# Reshaping an antibody against an S1 RNA-binding domain-containing protein

Our target, an S1 RNA-binding domain-containing protein from Isosphaeraceae: MSAIGGSEWPFGDRLSPAKAGEWVTVRTRLGVGQTVRGRVIARRPFGVFVDIGVGFPALLEVIQFEGARQRRYNFEEYPAVGDTITARVVAFNDPNRQVALTQLNPHSYLDPSE

Our starting antibody Fv: VH: QVQLVQSGAEVKKPGSSVKVSCKASGGSISRLIISWVRQAPGQGLEWMGWILSIRGLTNYAQKFQGRVIITADESSNTAYMELNSLKSEDTAVYYCAKQLITRSSRTGYYTTNAFDIWGQGTMVTVSS VL: DIVLTQTPLSLPVSLGDQASISCRSSQSLLDSDGDTYLHWYLQKPGQSPKLLIYKVSNRASGVPDRFSGSGSGTDFTLKISRVEAEDLGVYFCSQTYQYYSFTFGAGTKLELK

Modelled complex:
Amino acid sequence: MSAIGGSEWPFGDRLSPAKAGEWVTVRTRLGVGQTVRGRVIARRPFGVFVDIGVGFPALLEVIQFEGARQRRYNFEEYPAVGDTITARVVAFNDPNRQVALTQLNPHSYLDPSE
Amino acid sequence: QVQLVQSGAEVKKPGSSVKVSCKASGGSISRLIISWVRQAPGQGLEWMGWILSIRGLTNYAQKFQGRVIITADESSNTAYMELNSLKSEDTAVYYCAKQLITRSSRTGYYTTNAFDIWGQGTMVTVSS
Amino acid sequence: DIVLTQTPLSLPVSLGDQASISCRSSQSLLDSDGDTYLHWYLQKPGQSPKLLIYKVSNRASGVPDRFSGSGSGTDFTLKISRVEAEDLGVYFCSQTYQYYSFTFGAGTKLELK
Repeated sequence: MSAIGGSEWPFGDRLSPAKAGEWVTVRTRLGVGQTVRGRVIARRPFGVFVDIGVGFPALLEVIQFEGARQRRYNFEEYPAVGDTITARVVAFNDPNRQVALTQLNPHSYLDPSE
Repeated sequence: QVQLVQSGAEVKKPGSSVKVSCKASGGSISRLIISWVRQAPGQGLEWMGWILSIRGLTNYAQKFQGRVIITADESSNTAYMELNSLKSEDTAVYYCAKQLITRSSRTGYYTTNAFDIWGQGTMVTVSS
Repeated sequence: DIVLTQTPLSLPVSLGDQASISCRSSQSLLDSDGDTYLHWYLQKPGQSPKLLIYKVSNRASGVPDRFSGSGSGTDFTLKISRVEAEDLGVYFCSQTYQYYSFTFGAGTKLELK
């Protein structure tokens, strides 16, 4: 909870064993490469957490922001809590039951050298 | 140079599961993008999914969503593919492969593309 | 999913012949980063696929210069200028343009007459 930030975290206990089936459903329902819209619910130095309406958090890391390969973002420049953002679904993080987002070319997202 | 060595052939009954291993040498599995690709007898190649374990990320082909689990264990430098609820049509050779990373010609940024190193393959036979 | 159609499915040759294999994509494989994500593999009997050409025309390490790739958009060609015995096997084209759905052509068997 504290690592996620924000006073209202709408996902509940998403890591409970009872939620495992719902997570598999999310992985099936969301299309990788799909453009999604969502509302920023928390900001962290590494990026923003986004509610895309699937009952599990989505993460847009700062290194995945539009323009991130050309410049560095100050934290104050991140989308504010409550802002709507547009991004693509590129992958899933099973340990955290989290959708990975990017605003960049999907091929660049896979770069393991960071 | 990276090398990928897979576990041995398996014979399975319908409805069971299989877990194939892919051990890397010459590099850390956690920093590789490992795909799984299968080939049924006399058929073409079919991509199943990939893992980038340093980032905790996986992606599965839609056909296998809900049946496939791709994992990696950094301590043994090994990736795994588990396929559940096996059917006779899952009889195939299963390959692991790493993706080639090159620079984009226009931007100069690293990008991923073809599969440059393949494991030797693991025959999985599903028969009643 | 992007469909890759290879022609011919079987290509009988004599050693020393020039060989040409076509791959047609159901949509453009040119990305906004300026690269085209079409690749070629050779699979010899009983072996894993081996990468020959990546991104249309780039030879993988250790691949002889008798192999060349060309094409753009949706139409691609692999050429072998002088077929040797070690070149026999099945050639696959593949695309990684659709990051979430990599696909392969059905293959072209290069075999002796």

The site combined the target's Val90–Asn93 strand, the Asn105–Pro112 loop and outlying residues such as Arg27, Val32 and Glu61. The heavy chain (HC) met both strand and loop, while the light chain (LC) gathered around target His107 and Val32. Numbering runs sequentially along each chain.

Every structure and binding outcome here was computed, not measured.

## 1. HC Asn59 and LC Tyr37

We began with HC Asn59→Trp and LC Tyr37→Thr, and computed binding went down sharply. Asn59 had rested against target Val32, and Tyr37 against target His107. The variant had no reliable pose, but tryptophan may have been too bulky, or threonine too short.

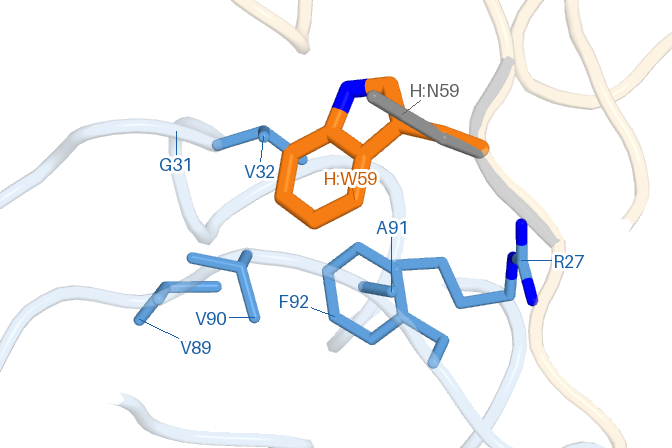
HC Asn59→Trp, overlaid on the earlier pose near target Val32 and Ala91, with the old side chain gray, the new orange and the target blue. In every panel, a dashed line is a polar contact in that particular model; the description keeps to bonds found in a majority of the models.

## 2. HC Arg55 and LC Tyr100

HC Arg55→Ile with LC Tyr100→Phe was predicted to be strongly deleterious. Arg55 had formed a salt bridge with target Glu61, while Tyr100 lay against target Val32 and Gly33. No dependable complex emerged. Phenylalanine kept the ring, so the lost charge seemed the likelier cause.

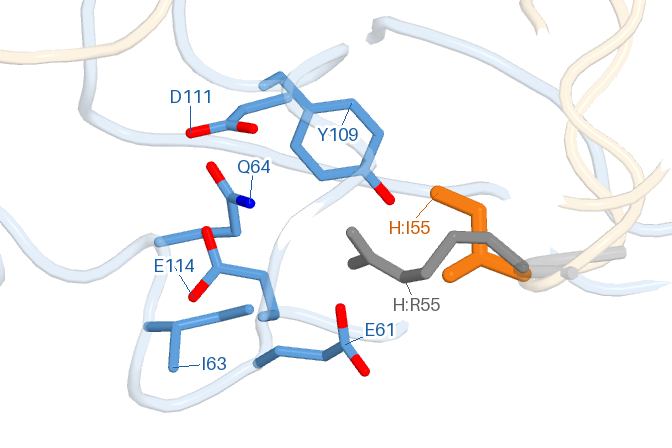
HC Arg55→Ile, overlaid on the earlier pose near target Glu61 and Asp111.

## 3. HC Leu52 and Asn59

Next came HC Leu52→Gln and HC Asn59→Tyr, expected to give a much weaker binder. Leu52 had made a nonpolar contact with target Pro112, which glutamine might suit poorly. And once again, a ring beside target Val32 coincided with an uncertain pose.

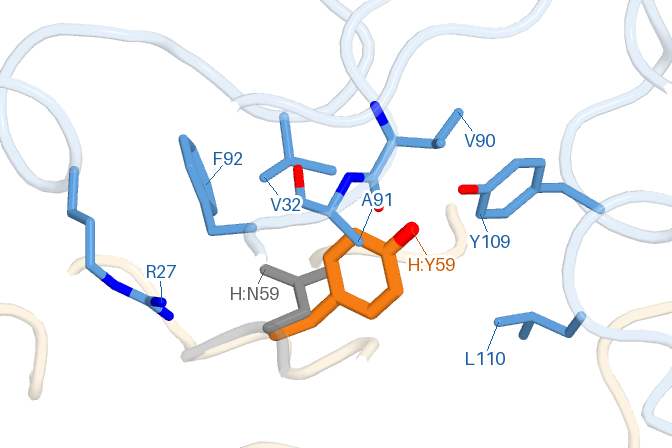
HC Asn59→Tyr, overlaid on the earlier pose near target Val32 and Val90.

## 4. HC Thr58 and LC Tyr100

Combining HC Thr58→Leu with LC Tyr100→Pro was predicted to weaken binding greatly. Thr58 had hydrogen-bonded to target Arg27 and paired its backbone with target Phe92. Leucine lacks the hydroxyl, and proline could have distorted the LC loop facing target Val32. The model could not place this variant with confidence.

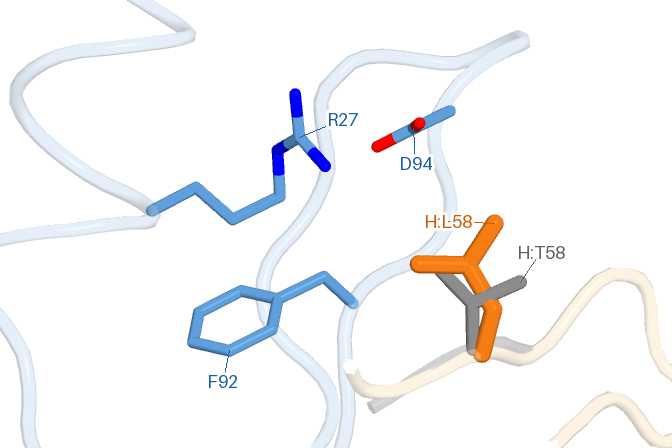
HC Thr58→Leu with target Arg27, Phe92 and Asp94.

## 5. HC Gly56 and Thr112

HC Gly56→Asp plus HC Thr112→Ser was far inferior by the score. Gly56 had just grazed target Phe92–Pro95, and Thr112 had touched target Leu110. With no trustworthy pose, we could only suspect that aspartate crowded the turn or was repelled by target Asp94.

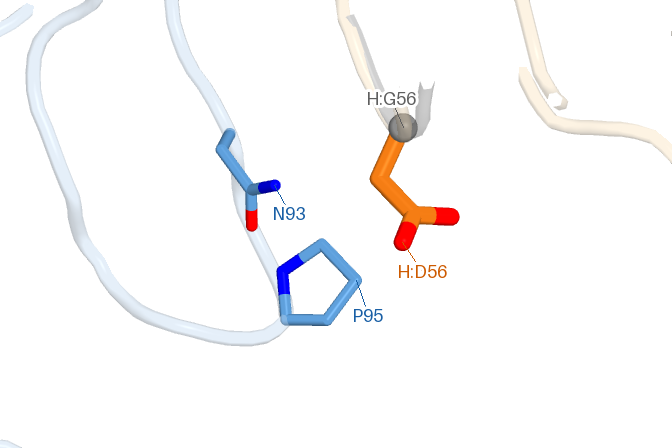
HC Gly56→Asp with target Asn93 and Pro95.

## 6. HC Arg55 and Tyr109

HC Arg55→Lys with HC Tyr109→Phe was predicted to be roughly neutral, and neither swap was kept. Lys55 lost the salt bridge to target Glu61 but made a backbone hydrogen bond to target Asn93. Phe109 stayed against target Arg69, giving up hydrogen bonds to that residue's backbone and to target Gln70. Apparently, keeping the charge and the ring mattered more than those particular bonds.

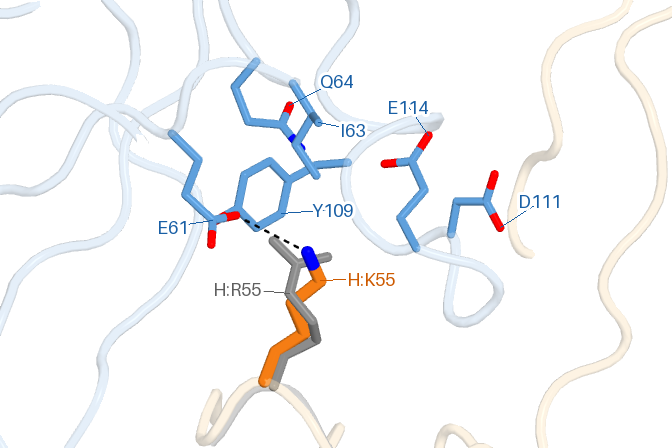
HC Arg55→Lys with target Glu61, Gln64 and Asp111.

## 7. HC Thr58 and LC Tyr97

With HC Thr58→Ile and LC Tyr97→Phe, computed binding went down steeply, and the pose was unresolved. Tyr97 had only brushed target His107. Isoleucine kept threonine's branching but not its hydroxyl, so suspicion again fell on the bond to target Arg27.

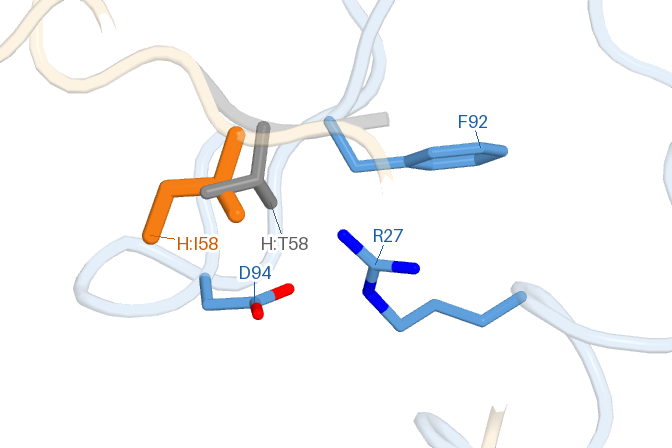
HC Thr58→Ile with target Arg27, Phe92 and Asp94.

## 8. HC Leu57 and Thr112

The variant carrying HC Leu57→Arg and HC Thr112→Ile was expected to be a far weaker binder. Leu57 had nestled among target Ala91, Asn93 and Tyr109, plausibly a poor place for a long, charged side chain. Isoleucine might also have crowded target Leu110, and no convincing pose was available to distinguish these explanations.

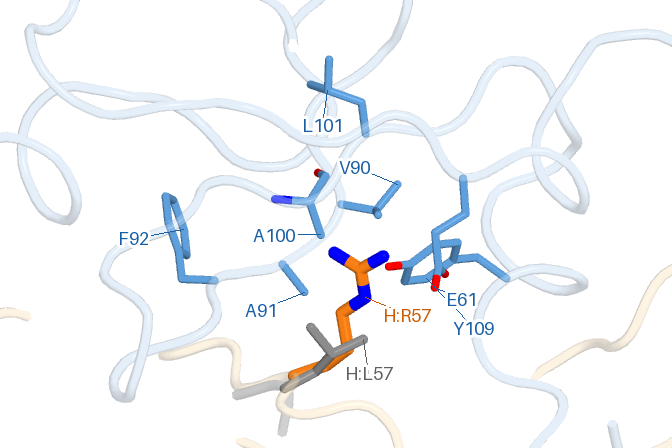
HC Leu57→Arg, overlaid on the earlier pose near target Ala91 and Tyr109.

## 9. LC Asp31 and Asp33

LC Asp31→Glu together with LC Asp33→Leu was predicted to be highly deleterious. Asp31 had hydrogen-bonded to target Asn105 and leaned on target His107, while Asp33 scarcely reached Asn105. The docking became uncertain, perhaps because glutamate overshot or leucine unsettled this polar loop.

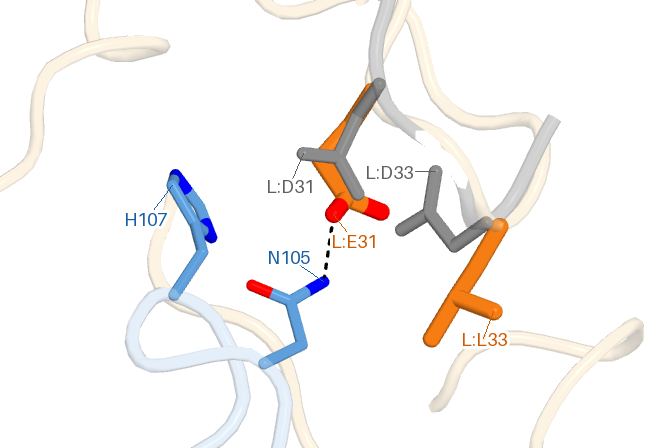
LC Asp31→Glu and Asp33→Leu with target Asn105 and His107.

## 10. HC Arg55 and Asn59

HC Arg55→Leu and HC Asn59→Tyr were together predicted to weaken binding severely, with no credible pose. This variant removed the charge facing target Glu61 and put a ring beside target Val32. Either could have been responsible.

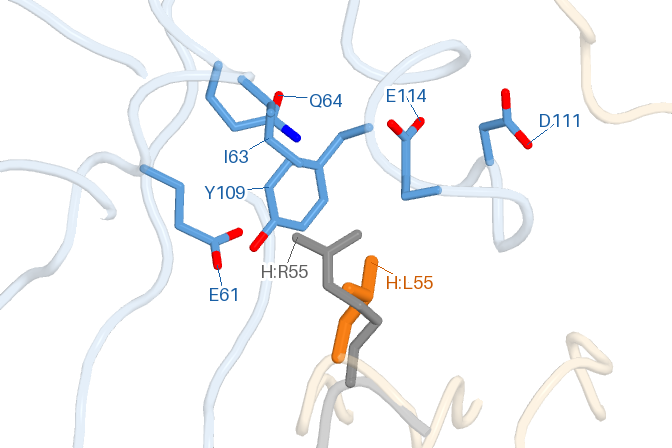
HC Arg55→Leu, overlaid on the earlier pose near target Glu61 and Asp111.

## 11. HC Thr112 and LC Tyr99

HC Thr112→Ser with LC Tyr99→Leu was predicted to be beneficial, and replaced the starting antibody as the best design so far. Ser112 kept the contact with target Leu110. Tyr99 had spanned target Val32, Val90 and Pro106, whereas Leu99 settled against Pro106 and His107. The smaller side chain may have fitted that loop better, though neither swap was tested alone. Serine's acceptability here also pointed to HC Asp56 as the trouble in variant 5.

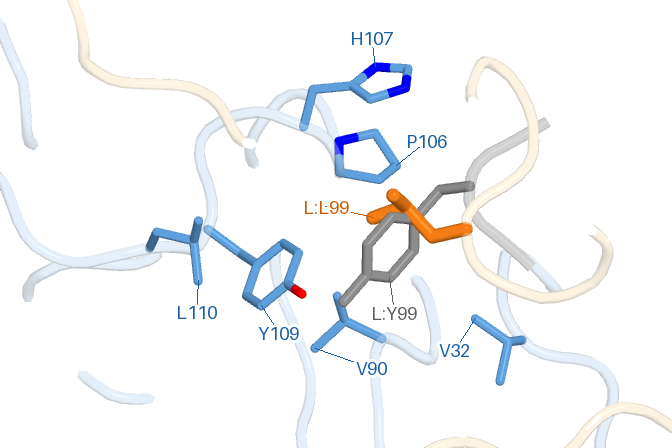
LC Tyr99→Leu with target Val32, Val90, Pro106 and His107.

## 12. HC Arg55 and LC Tyr100

Adding HC Arg55→Met and LC Tyr100→Trp gave a variant markedly inferior by the score to the best design so far. Its pose was unreliable. Methionine offered length but no charge toward target Glu61, echoing isoleucine and leucine, although tryptophan could also have been too large beside target Val32.

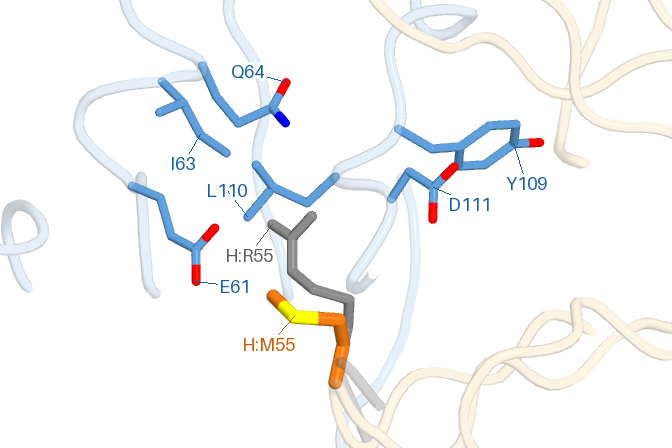
HC Arg55→Met with target Glu61, Gln64 and Asp111.

## 13. HC Leu57 and LC Ser32

After HC Leu57→Phe and LC Ser32→Asn, computed binding went down a long way. Phe57 kept target Ala91 and reached target Ala100 and Tyr109, but left target Asn93, while HC Trp50 lost its contact with Ala91. Asn32 forfeited the hydrogen bond serine had been making to target Asn105. The larger side chains seemed to disrupt more than they added.

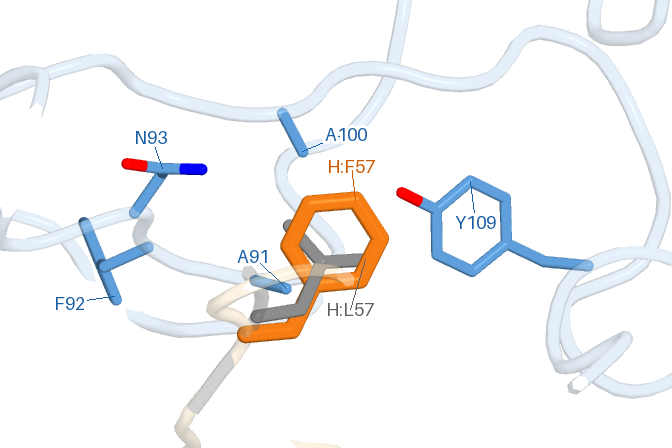
HC Leu57→Phe with target Ala91, Asn93, Ala100 and Tyr109.

## 14. HC Leu52 and Ser112

HC Leu52→Tyr with HC Ser112→Thr, which restored the original threonine, was predicted to strengthen binding, and both swaps were kept. Both positions touched target Leu110 before and after, and LC Asp31 gained a hydrogen bond to target His107. The larger side chains may have covered Leu110 more snugly, but the contacts did not show which swap helped.

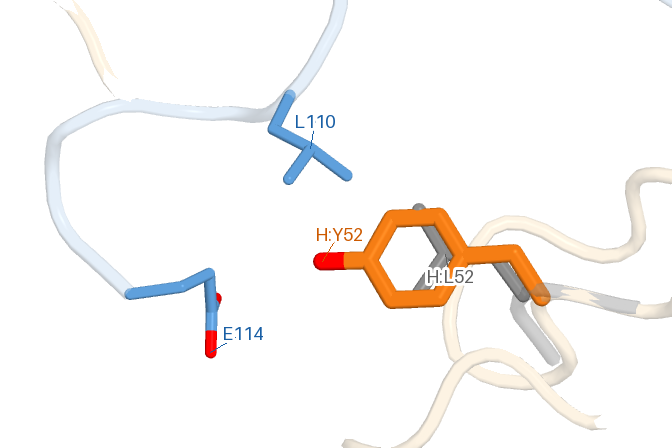
HC Leu52→Tyr with target Leu110 and Glu114.

## What this target wants

Variant 14 was the best overall: VH: QVQLVQSGAEVKKPGSSVKVSCKASGGSISRLIISWVRQAPGQGLEWMGWIYSIRGLTNYAQKFQGRVIITADESSNTAYMELNSLKSEDTAVYYCAKQLITRSSRTGYYTTNAFDIWGQGTMVTVSS VL: DIVLTQTPLSLPVSLGDQASISCRSSQSLLDSDGDTYLHWYLQKPGQSPKLLIYKVSNRASGVPDRFSGSGSGTDFTLKISRVEAEDLGVYFCSQTYQLYSFTFGAGTKLELK

It differed from the start only by HC Leu52→Tyr and LC Tyr99→Leu, yet was expected to be a much stronger binder, with a confidently modelled interface.

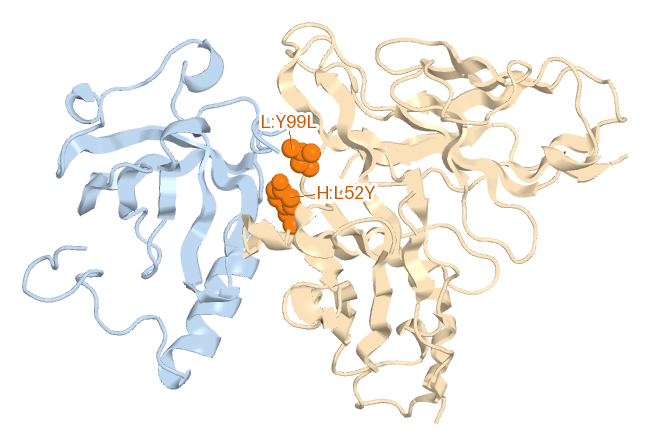
The final complex, with the target pale blue, the binder pale orange and the changed side chains as orange spheres.

Because swaps came in pairs, these lessons are inferences. On the target's loop, the predictions favored HC Ile33, Tyr52 and Thr112 covering Leu110, and a compact LC Leu99 against Pro106 and His107. They also favored keeping short, polar LC Asp31 and Ser32 at Asn105, and LC Tyr37 at His107.

Around the target's strand, they favored a positive charge at HC 55 near Glu61, glycine at 56, leucine at 57, threonine at 58 for Arg27, and a modest polar residue at 59, where asparagine finally hydrogen-bonded to Val90's backbone. They argued against hydrophobic replacements at HC 55 or 58, aspartate at 56, arginine at 57, and rings at 57 or 59.